A protein surface crowded with charges is hard to recognize, because every charged group that a binder covers gives up water and needs a partner in return. The site considered here, on the phage transcriptional regulator AlpA from Pseudomonadota, mixes acidic and basic side chains with nonpolar patches across helices and loops.

Target sequence: MRRTIRRHQLREMVPLADTTIYDMEQRGEFPQRFYLTSRCVVWDLSEVEAWLEERRRASRAKAVKRAPIPDVQLRKTRPIKHPARA

Starting nanobody sequence: QVQLVETGGGLVQPGGSLRLSCTASGFTFHVYGMNWVRQAPGKGLEWLSRISGFKDITKYADSVKGRFTISRDNAKNTLYLQMNSLQPDDTAVYFCARDGGPDGNWNMEEFSWGQGTQVTVSS

Modelled complex:
């Protein structure tokens, strides 16, 4: 069963300002709100959880070596493994 | 682990069309912005296009605007690039690239990269 959460529940999970969340939504960088009724705005819980998990992973990745930028002259040497994800 | 596999490259005549695909695994695809970047022989990387994870917000480099269309199918974990009106100077290795994190403020050096697919536009 799909669970939905309201703004106060979202704010408990994602302690950011309303304007920050709105700006991220407008850029497509955060799960999209939708109306359950004309007066009730909700988010999909699993989408918010997925977003949080990937933010946690991204924070860890900033502390770990990144894959080299590809170059046509060096394309065959691009790393196949990325240790930050294992 | 993050894996990005490009397919659909090849040889095409000037004025022709080609559709590139990139299949993603090892991460939650729909959360991340995705990019296409190319590198022509003897040149640097040229960013081409980005599509956001949640709202399909697209951006294009001026050099391809109107000719190339980025799209994604989140159910199939697949990114696409439709390339129309191809010319010889579109010849390059085309890379699929994931943003370094789930927010769209990442330098290209922070991207996760595929191995690339060759596109050659020649008579």
């Amino acid at each position: 069963m799909r669970r939905t959460i309201r703004r106060h529940q979202l704010r408990e999970m994602v302690p950011l300002a309303d304007t920050t969340i709105y700006d991220m939504e407008q850029r497509g960088e955060f799960p999209q709100r939708f109306y359950l009724t004309s007066r009730c705005v909700v988010w999909d819980l699993s989408e918010v959880e997925a977003w949080l998990e990937e933010r946690r992973r991204a924070s860890r990745a900033k502390a770990v070596k990144r894959a080299p930028i590809p170059d046509v002259q060096l394309r065959k040497t691009r790393p196949i493994k990325h240790p930050a994800r294992a | 682990q993050v894996q990005l596999v490009e397919t659909g490259g090849g040889l095409v005549q000037p004025g022709g069309s080609l559709r590139l695909s990139c299949t993603a695994s090892g991460f939650t695809f729909h959360v991340y912005g995705m990019n296409w970047v190319r590198q022509a022989p003897g040149k640097g990387l040229e960013w081409l296009s980005r599509i956001s994870g949640f709202k399909d917000i697209t951006k294009y480099a001026d050099s391809v605007k109107g000719r190339f269309t980025i799209s994604r199918d989140n159910a199939k974990n697949t990114l696409y690039l439709q390339m129309n009106s191809l010319q010889p100077d579109d010849t390059a290795v085309y890379f699929c690239a994931r943003d370094g994190g789930p927010d769209g403020n990442w330098n290209m050096e922070e991207f996760s990269w595929g191995q690339g697919t060759q596109v050659t536009v020649s008579s």

All structures, and the direction of every change in binding, are computed predictions that no measurement has confirmed. Residues are numbered sequentially along each chain, not by an antibody scheme. Each variant is made from the template, the best design up to that point.

## Val31 to Asn and Asp103 to Gln

The binder's Val31, in CDR1, rests against target Ala50, Trp51 and Glu54, while Asp103, in CDR3, forms a salt bridge with target Arg55. With Asn and Gln in their places, predicted affinity is greatly diminished.

The variant cannot be placed reliably on the target. Losing nonpolar contact or losing the charge pair could each contribute.

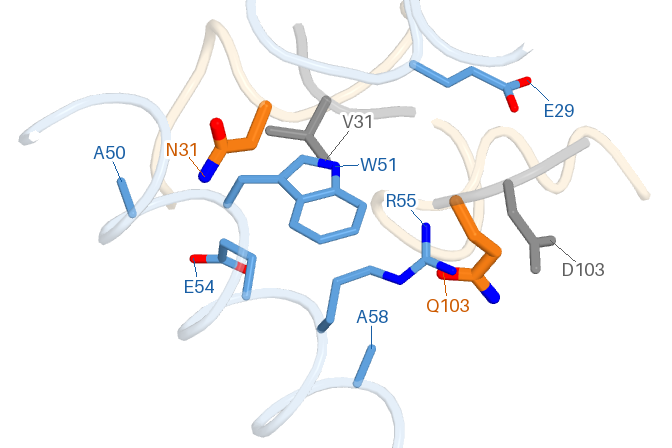
Val31 to Asn and Asp103 to Gln near target Ala50, Trp51, Glu54 and Arg55, with old side chains gray, new ones orange and target residues blue. Dashes in these pictures mark polar contacts in a single prediction; the text counts only contacts that most of the models share.

## Gly101 to Arg

Gly101, in CDR3, only grazes target Ala58. By the model's reckoning, the Arg variant binds about as well as the template.

The pose shifts, and the arginine merely brushes target Lys62, apparently finding no useful partner. The change is not kept.

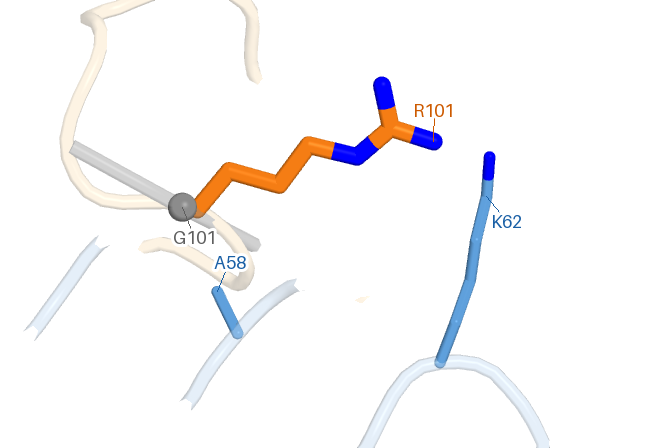
Gly101 to Arg beside target Ala58 and Lys62.

## Phe54 to Gln

The binder's Phe54, in CDR2, lies against target Trp51 and the loop from Gly28 to Pro31, with a backbone hydrogen bond to Gly28. With Gln here, predicted affinity falls sharply.

No dependable pose emerges. Glutamine offers the same backbone groups, so the likely loss is the ring's broad nonpolar face.

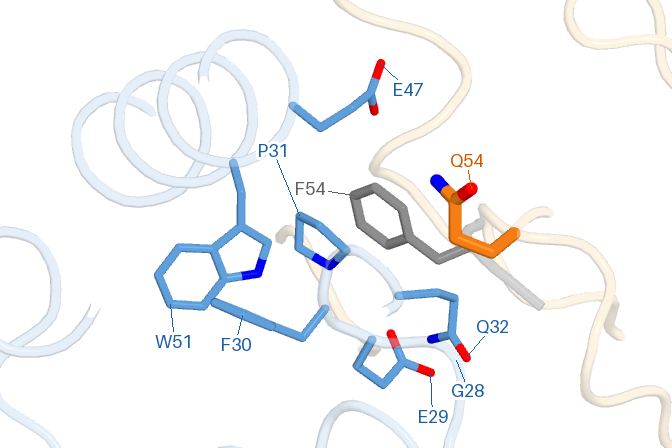
Phe54 to Gln, overlaid on the template pose, with target Gly28 to Gln32, Glu47 and Trp51.

## Asp103 to Arg

This change reverses the binder charge that pairs with target Arg55. The computed outcome for engagement of the target is a loss.

The binding geometry is uncertain, but exchanging a salt bridge for neighboring positive charges is a plausible cause.

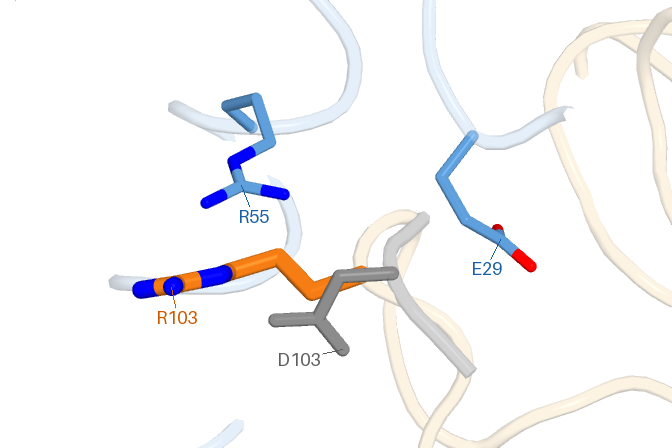
Asp103 to Arg, overlaid on the template pose, with target Glu29 and Arg55.

## Arg50 to Tyr and Arg98 to Tyr

Arg50, in CDR2, forms a salt bridge with target Glu29, whereas Arg98, in CDR3, has no consistent target partner. Once both are tyrosine, affinity is expected to be far lower.

The model settles on no clear arrangement. Tyrosine cannot replace the charge facing Glu29, though the change at Arg98 may also matter.

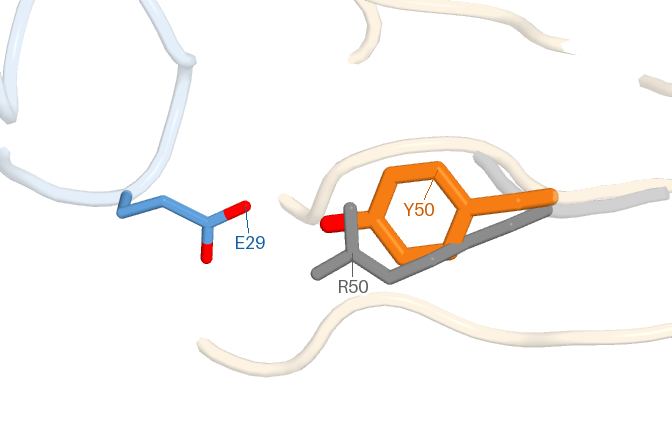
Arg50 to Tyr, overlaid on the template pose, with target Glu29.

## Phe27 to Asp and Gly101 to Arg

Phe27, in CDR1, makes no regular contact with the target, and the binder's Gly101 skims target Ala58. Predicted affinity for this pair is much diminished.

The complex is not modelled reliably. Since Arg101 alone is tolerated, suspicion falls on Asp27, perhaps because the phenylalanine supports CDR1 from within.

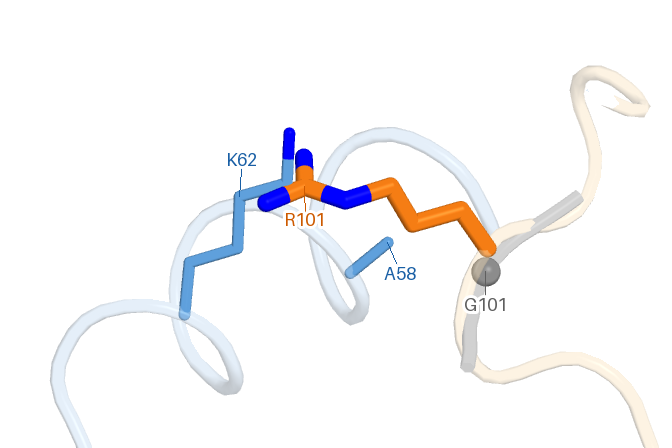
Gly101 to Arg, overlaid on the template pose, with target Ala58 and Lys62.

## Pro102 to Gln

Pro102, in CDR3, sits against the target helix at Glu54 and Arg55. The model rates the Gln variant a weaker binder than the template.

Glutamine adds a hydrogen bond to the backbone of target Trp51, but the pose moves and the binder's Val31 leaves that tryptophan. The new bond may not repay the lost packing and proline's rigidity.

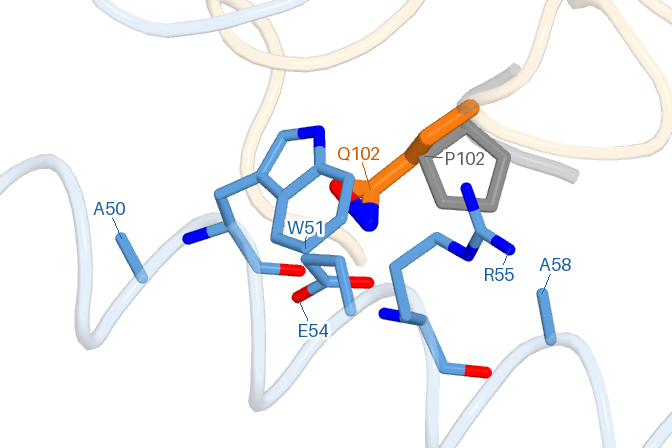
Pro102 to Gln against target Trp51, Glu54 and Arg55.

## Asp103 to Glu

The binder's acidic partner for target Arg55 grows by a methylene group. With this change, predicted affinity stays about where it is.

Glu103 keeps the salt bridge and also touches target Arg85, suggesting that charge matters more than length. The template retains Asp.

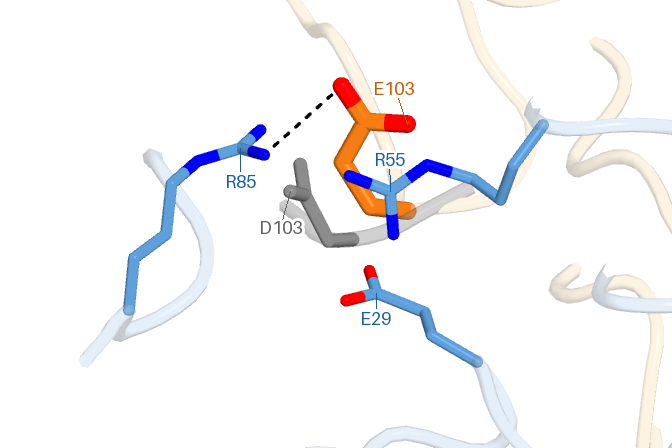
Asp103 to Glu with target Glu29, Arg55 and Arg85.

## Val31 to Phe

A ring replaces the binder's small side chain over target Ala50, Trp51 and Glu54. The modelled outcome for binding is essentially no change.

Phe31 covers the same residues in a shifted pose. The binder's Ser52 gains a hydrogen bond to the backbone of target Arg27, while its Thr28 loses one to target Glu54. These effects may cancel, and Val stays.

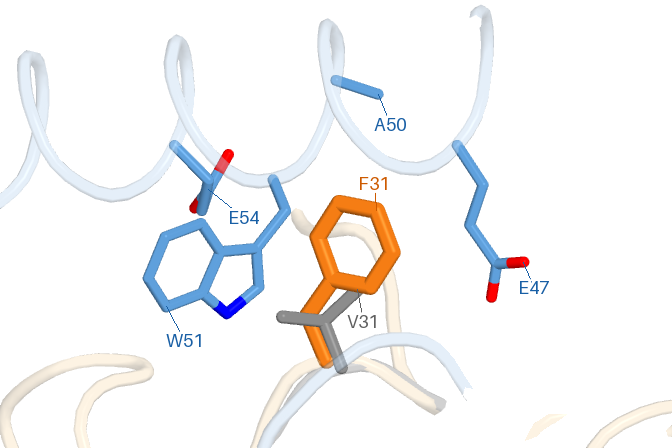
Val31 to Phe near target Ala50, Trp51 and Glu54, with the template overlaid on the new pose.

## Arg50 to Asn and Phe54 to Ile

These CDR2 residues supply the salt bridge to target Glu29 and the ring against the surrounding loop. Once Asn and Ile are in the sequence, predicted affinity is much lower.

No trustworthy pose remains. The missing charge, the missing ring or both could be responsible.

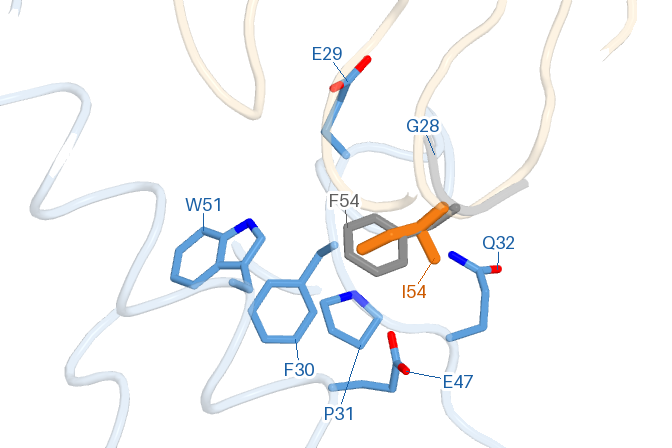
Phe54 to Ile, overlaid on the template pose, with target Gly28 to Gln32 and Trp51.

## His30 to Tyr

His30, in CDR1, touches target Glu47 and forms a hydrogen bond with it. With Tyr, predicted affinity is improved, and this variant becomes the template.

Tyr30 lacks that bond but lies across target Glu47 and Ala50. Broader packing on the helix may explain the gain, although the pose also shifts and sheds framework contacts with target Pro70 and Asp71.

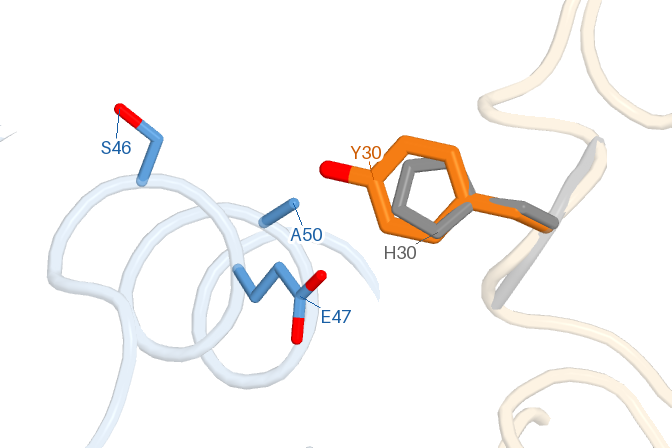
His30 to Tyr near target Ser46, Glu47 and Ala50, with the earlier binder overlaid on the new pose.

## Pro102 to Glu

An acid replaces the binder's proline beside target Glu54 and Arg55. By the model's reckoning, the variant is a far weaker binder than the Tyr30 template.

In a shifted pose, Glu102 leaves both residues and forms a salt bridge with target Lys62. As with glutamine, a new polar bond seems a poor exchange for proline's compact fit.

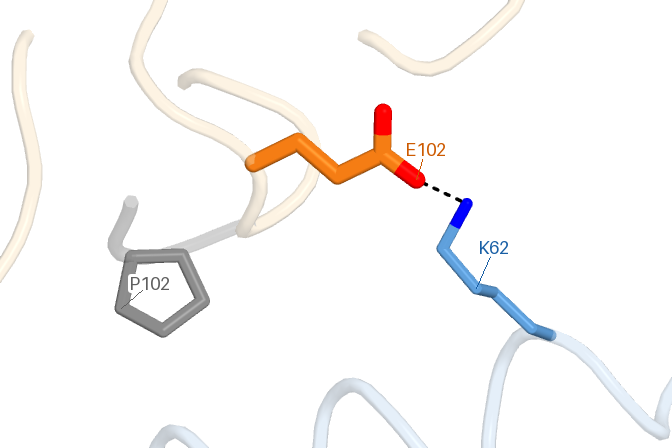
Pro102 to Glu near target Lys62, with the template overlaid on the new pose.

## Tyr30 to Ala and Phe54 to Ile

The binder's Tyr30 covers target Glu47 and Ala50, and its Phe54 now reaches Glu47 as well as the target loop and Trp51. The predicted outcome of replacing both is a large loss.

The variant has no well-defined placement. Smaller aliphatic groups probably cover this surface poorly, but their effects cannot be separated.

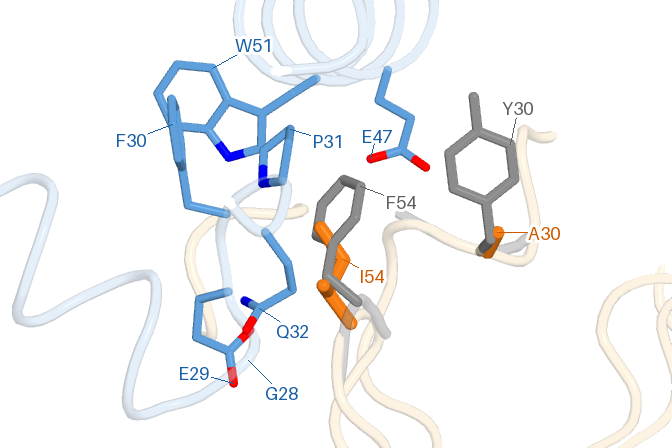
Tyr30 to Ala and Phe54 to Ile, overlaid on the template pose, with target Gly28 to Gln32, Glu47 and Trp51.

## Arg50 to Ala

The binder's partner for target Glu29 is cut back to a methyl group. With this change, computed affinity falls steeply.

The model finds no convincing pose. This variant isolates Arg50 and suggests that its salt bridge anchors the interface, consistent with the Tyr and Asn variants.

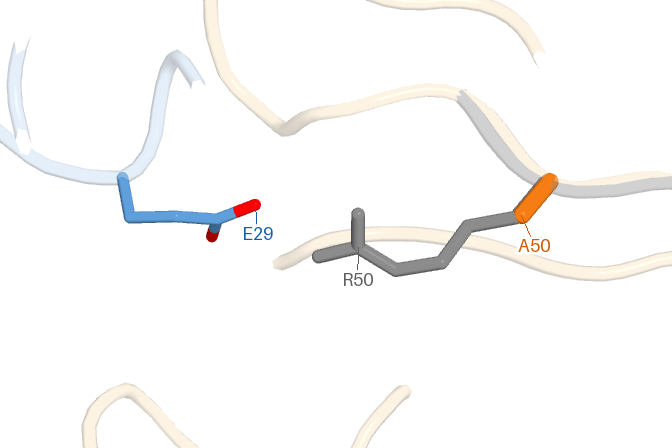
Arg50 to Ala, overlaid on the template pose, with target Glu29.

## Tyr30 to Trp and Phe54 to Tyr

Both binder rings touch target Glu47, with Tyr30 also on Ala50 and Phe54 on the target loop and Trp51. Once both are enlarged, affinity is expected to be lower.

The pose shifts, and most of their contacts survive, though Tyr54 misses Glu47. Extra bulk or the added hydroxyl may fit less well, but the contacts do not settle which.

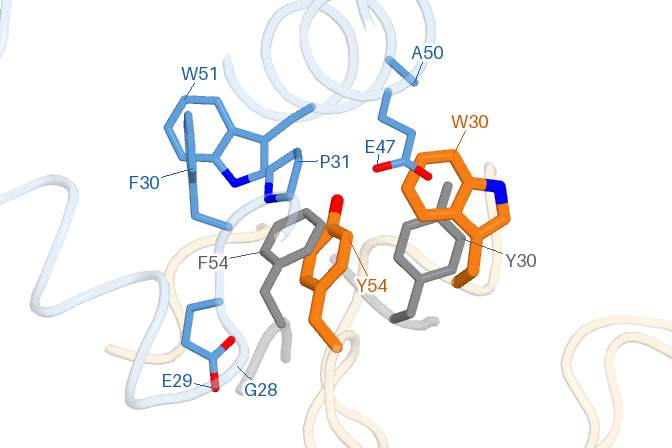
Tyr30 to Trp and Phe54 to Tyr with target Gly28 to Pro31, Glu47, Ala50 and Trp51.

## Tyr32 to Asp and Pro102 to Asn

Tyr32, in CDR1, forms a hydrogen bond with target Glu54, which the binder's Pro102 also touches. Predicted affinity is diminished relative to the template.

Asp32 puts a negative charge beside Glu54, while Asn102 leaves that residue and makes a backbone hydrogen bond to target Glu29. Repulsion and lost proline packing may outweigh a new salt bridge from the binder's Arg98 to Glu54.

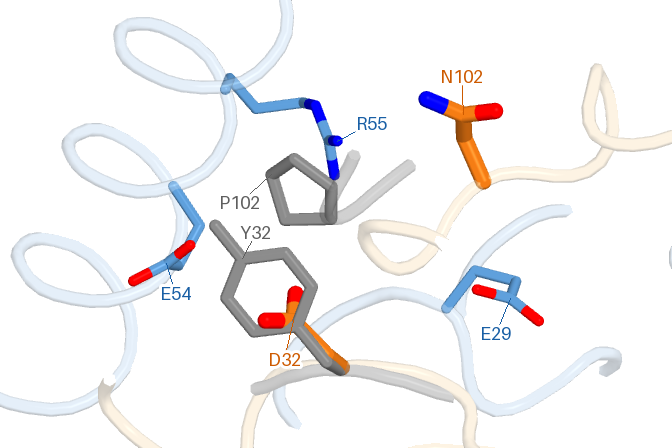
Tyr32 to Asp and Pro102 to Asn near target Glu29, Glu54 and Arg55, with the template overlaid on the new pose.

## Phe54 to Leu and Gly104 to His

The binder's Phe54 lies along the target loop containing Glu29, a residue that Gly104, in CDR3, just reaches. The model judges this variant a much weaker binder.

Its position on the target is unresolved. Leucine may be an inadequate substitute for a flat ring, or histidine may disturb CDR3.

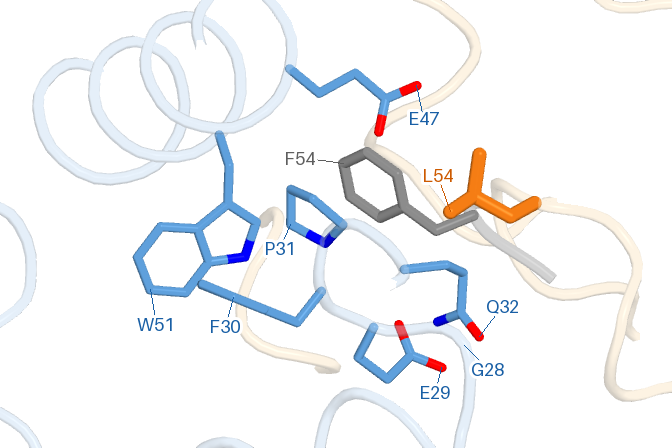
Phe54 to Leu, overlaid on the template pose, with target Gly28 to Gln32 and Trp51.

## Asp103 to Glu and Trp106 to Tyr

In the template's CDR3, Asp103 pairs with target Arg55, and Trp106 has no persistent target contact. The predicted outcome is an improvement, and both changes enter the template.

Glu103 keeps the salt bridge and adds packing against Arg55, while Tyr106 lightly touches target His82 and Arg85. As the pose shifts, framework Trp47 and Phe95 meet target Pro83 and Pro70, and the binder's Gly53 gains a backbone hydrogen bond to target Gly28. Glu103 alone is neutral in the starting design, so the gain may depend on Tyr106 or on the combination with its surroundings.

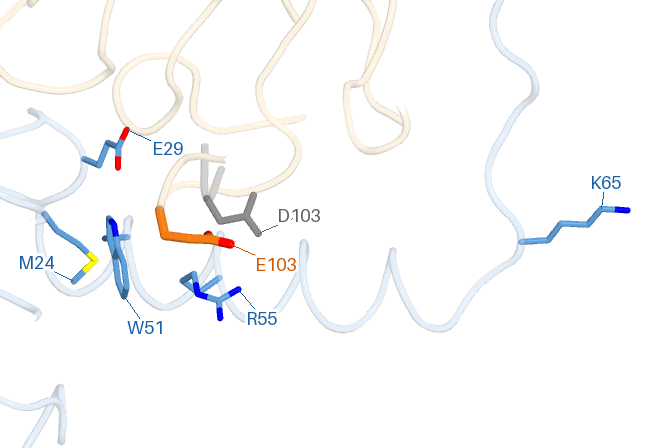
Asp103 to Glu with target Glu29, Trp51 and Arg55.

## Phe54 to Tyr and Glu103 to His

The binder's Phe54 now contacts target Gly28, Phe30, Pro31 and Glu47, and its Glu103 pairs with target Arg55. With Tyr and His, predicted affinity falls a long way.

His103 touches Arg55 without a salt bridge. Tyr54 stays on the loop and reaches target Trp51, but again misses Glu47, and the binder's Gly53 loses its hydrogen bond. Either change could contribute.

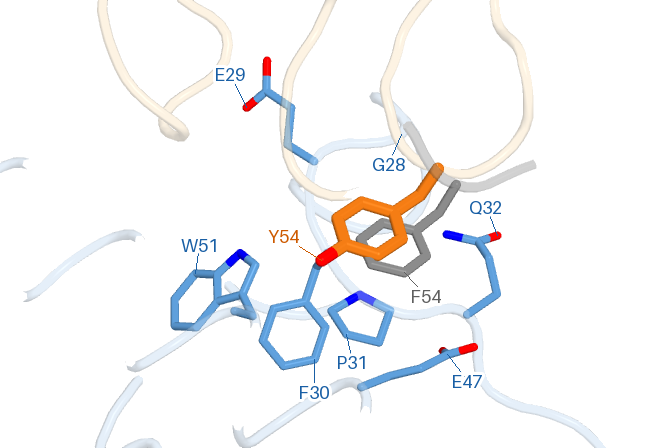
Phe54 to Tyr with target Gly28 to Gln32, Glu47 and Trp51.

## What the site asks of a binder

The best design carries His30 to Tyr, Asp103 to Glu and Trp106 to Tyr. It is predicted to bind far better than the starting nanobody, with a confidently modelled interface.

Final sequence: QVQLVETGGGLVQPGGSLRLSCTASGFTFYVYGMNWVRQAPGKGLEWLSRISGFKDITKYADSVKGRFTISRDNAKNTLYLQMNSLQPDDTAVYFCARDGGPEGNYNMEEFSWGQGTQVTVSS

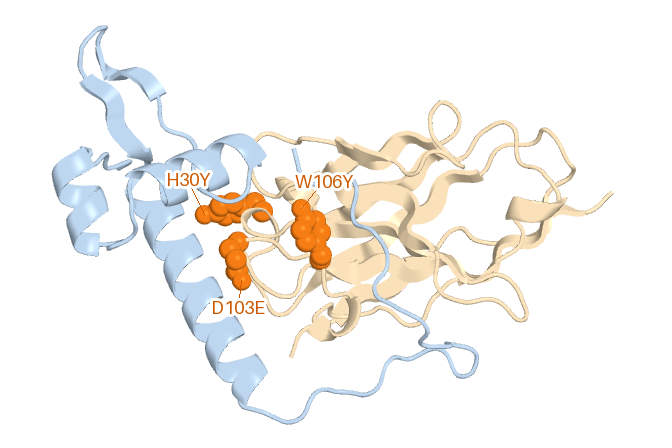
The final complex, with the target pale blue, the binder pale orange and the changed side chains as orange spheres.

The predictions favor a binder that matches charges locally: Arg50 opposite target Glu29, and an acid at position 103 opposite target Arg55. They also favor Phe54 against the target loop from Gly28 to Pro31, compact Pro102 against the helix, and Tyr32 as a hydrogen-bond partner for target Glu54. Tyrosine is favored at binder position 30, although it is not a steady contact in the final model, and at 106 in company with Glu103. Binder positions 31 and 101 accept Phe and Arg, respectively, without benefit.

The computed results argue against removing either anchoring charge, placing an acid next to target Glu54, or replacing the binder's Phe54, even with a similar residue. Its Phe27 also seems best left alone, despite lying outside the interface. In these models, an added hydrogen bond or salt bridge is not enough when it comes at the expense of an existing close fit.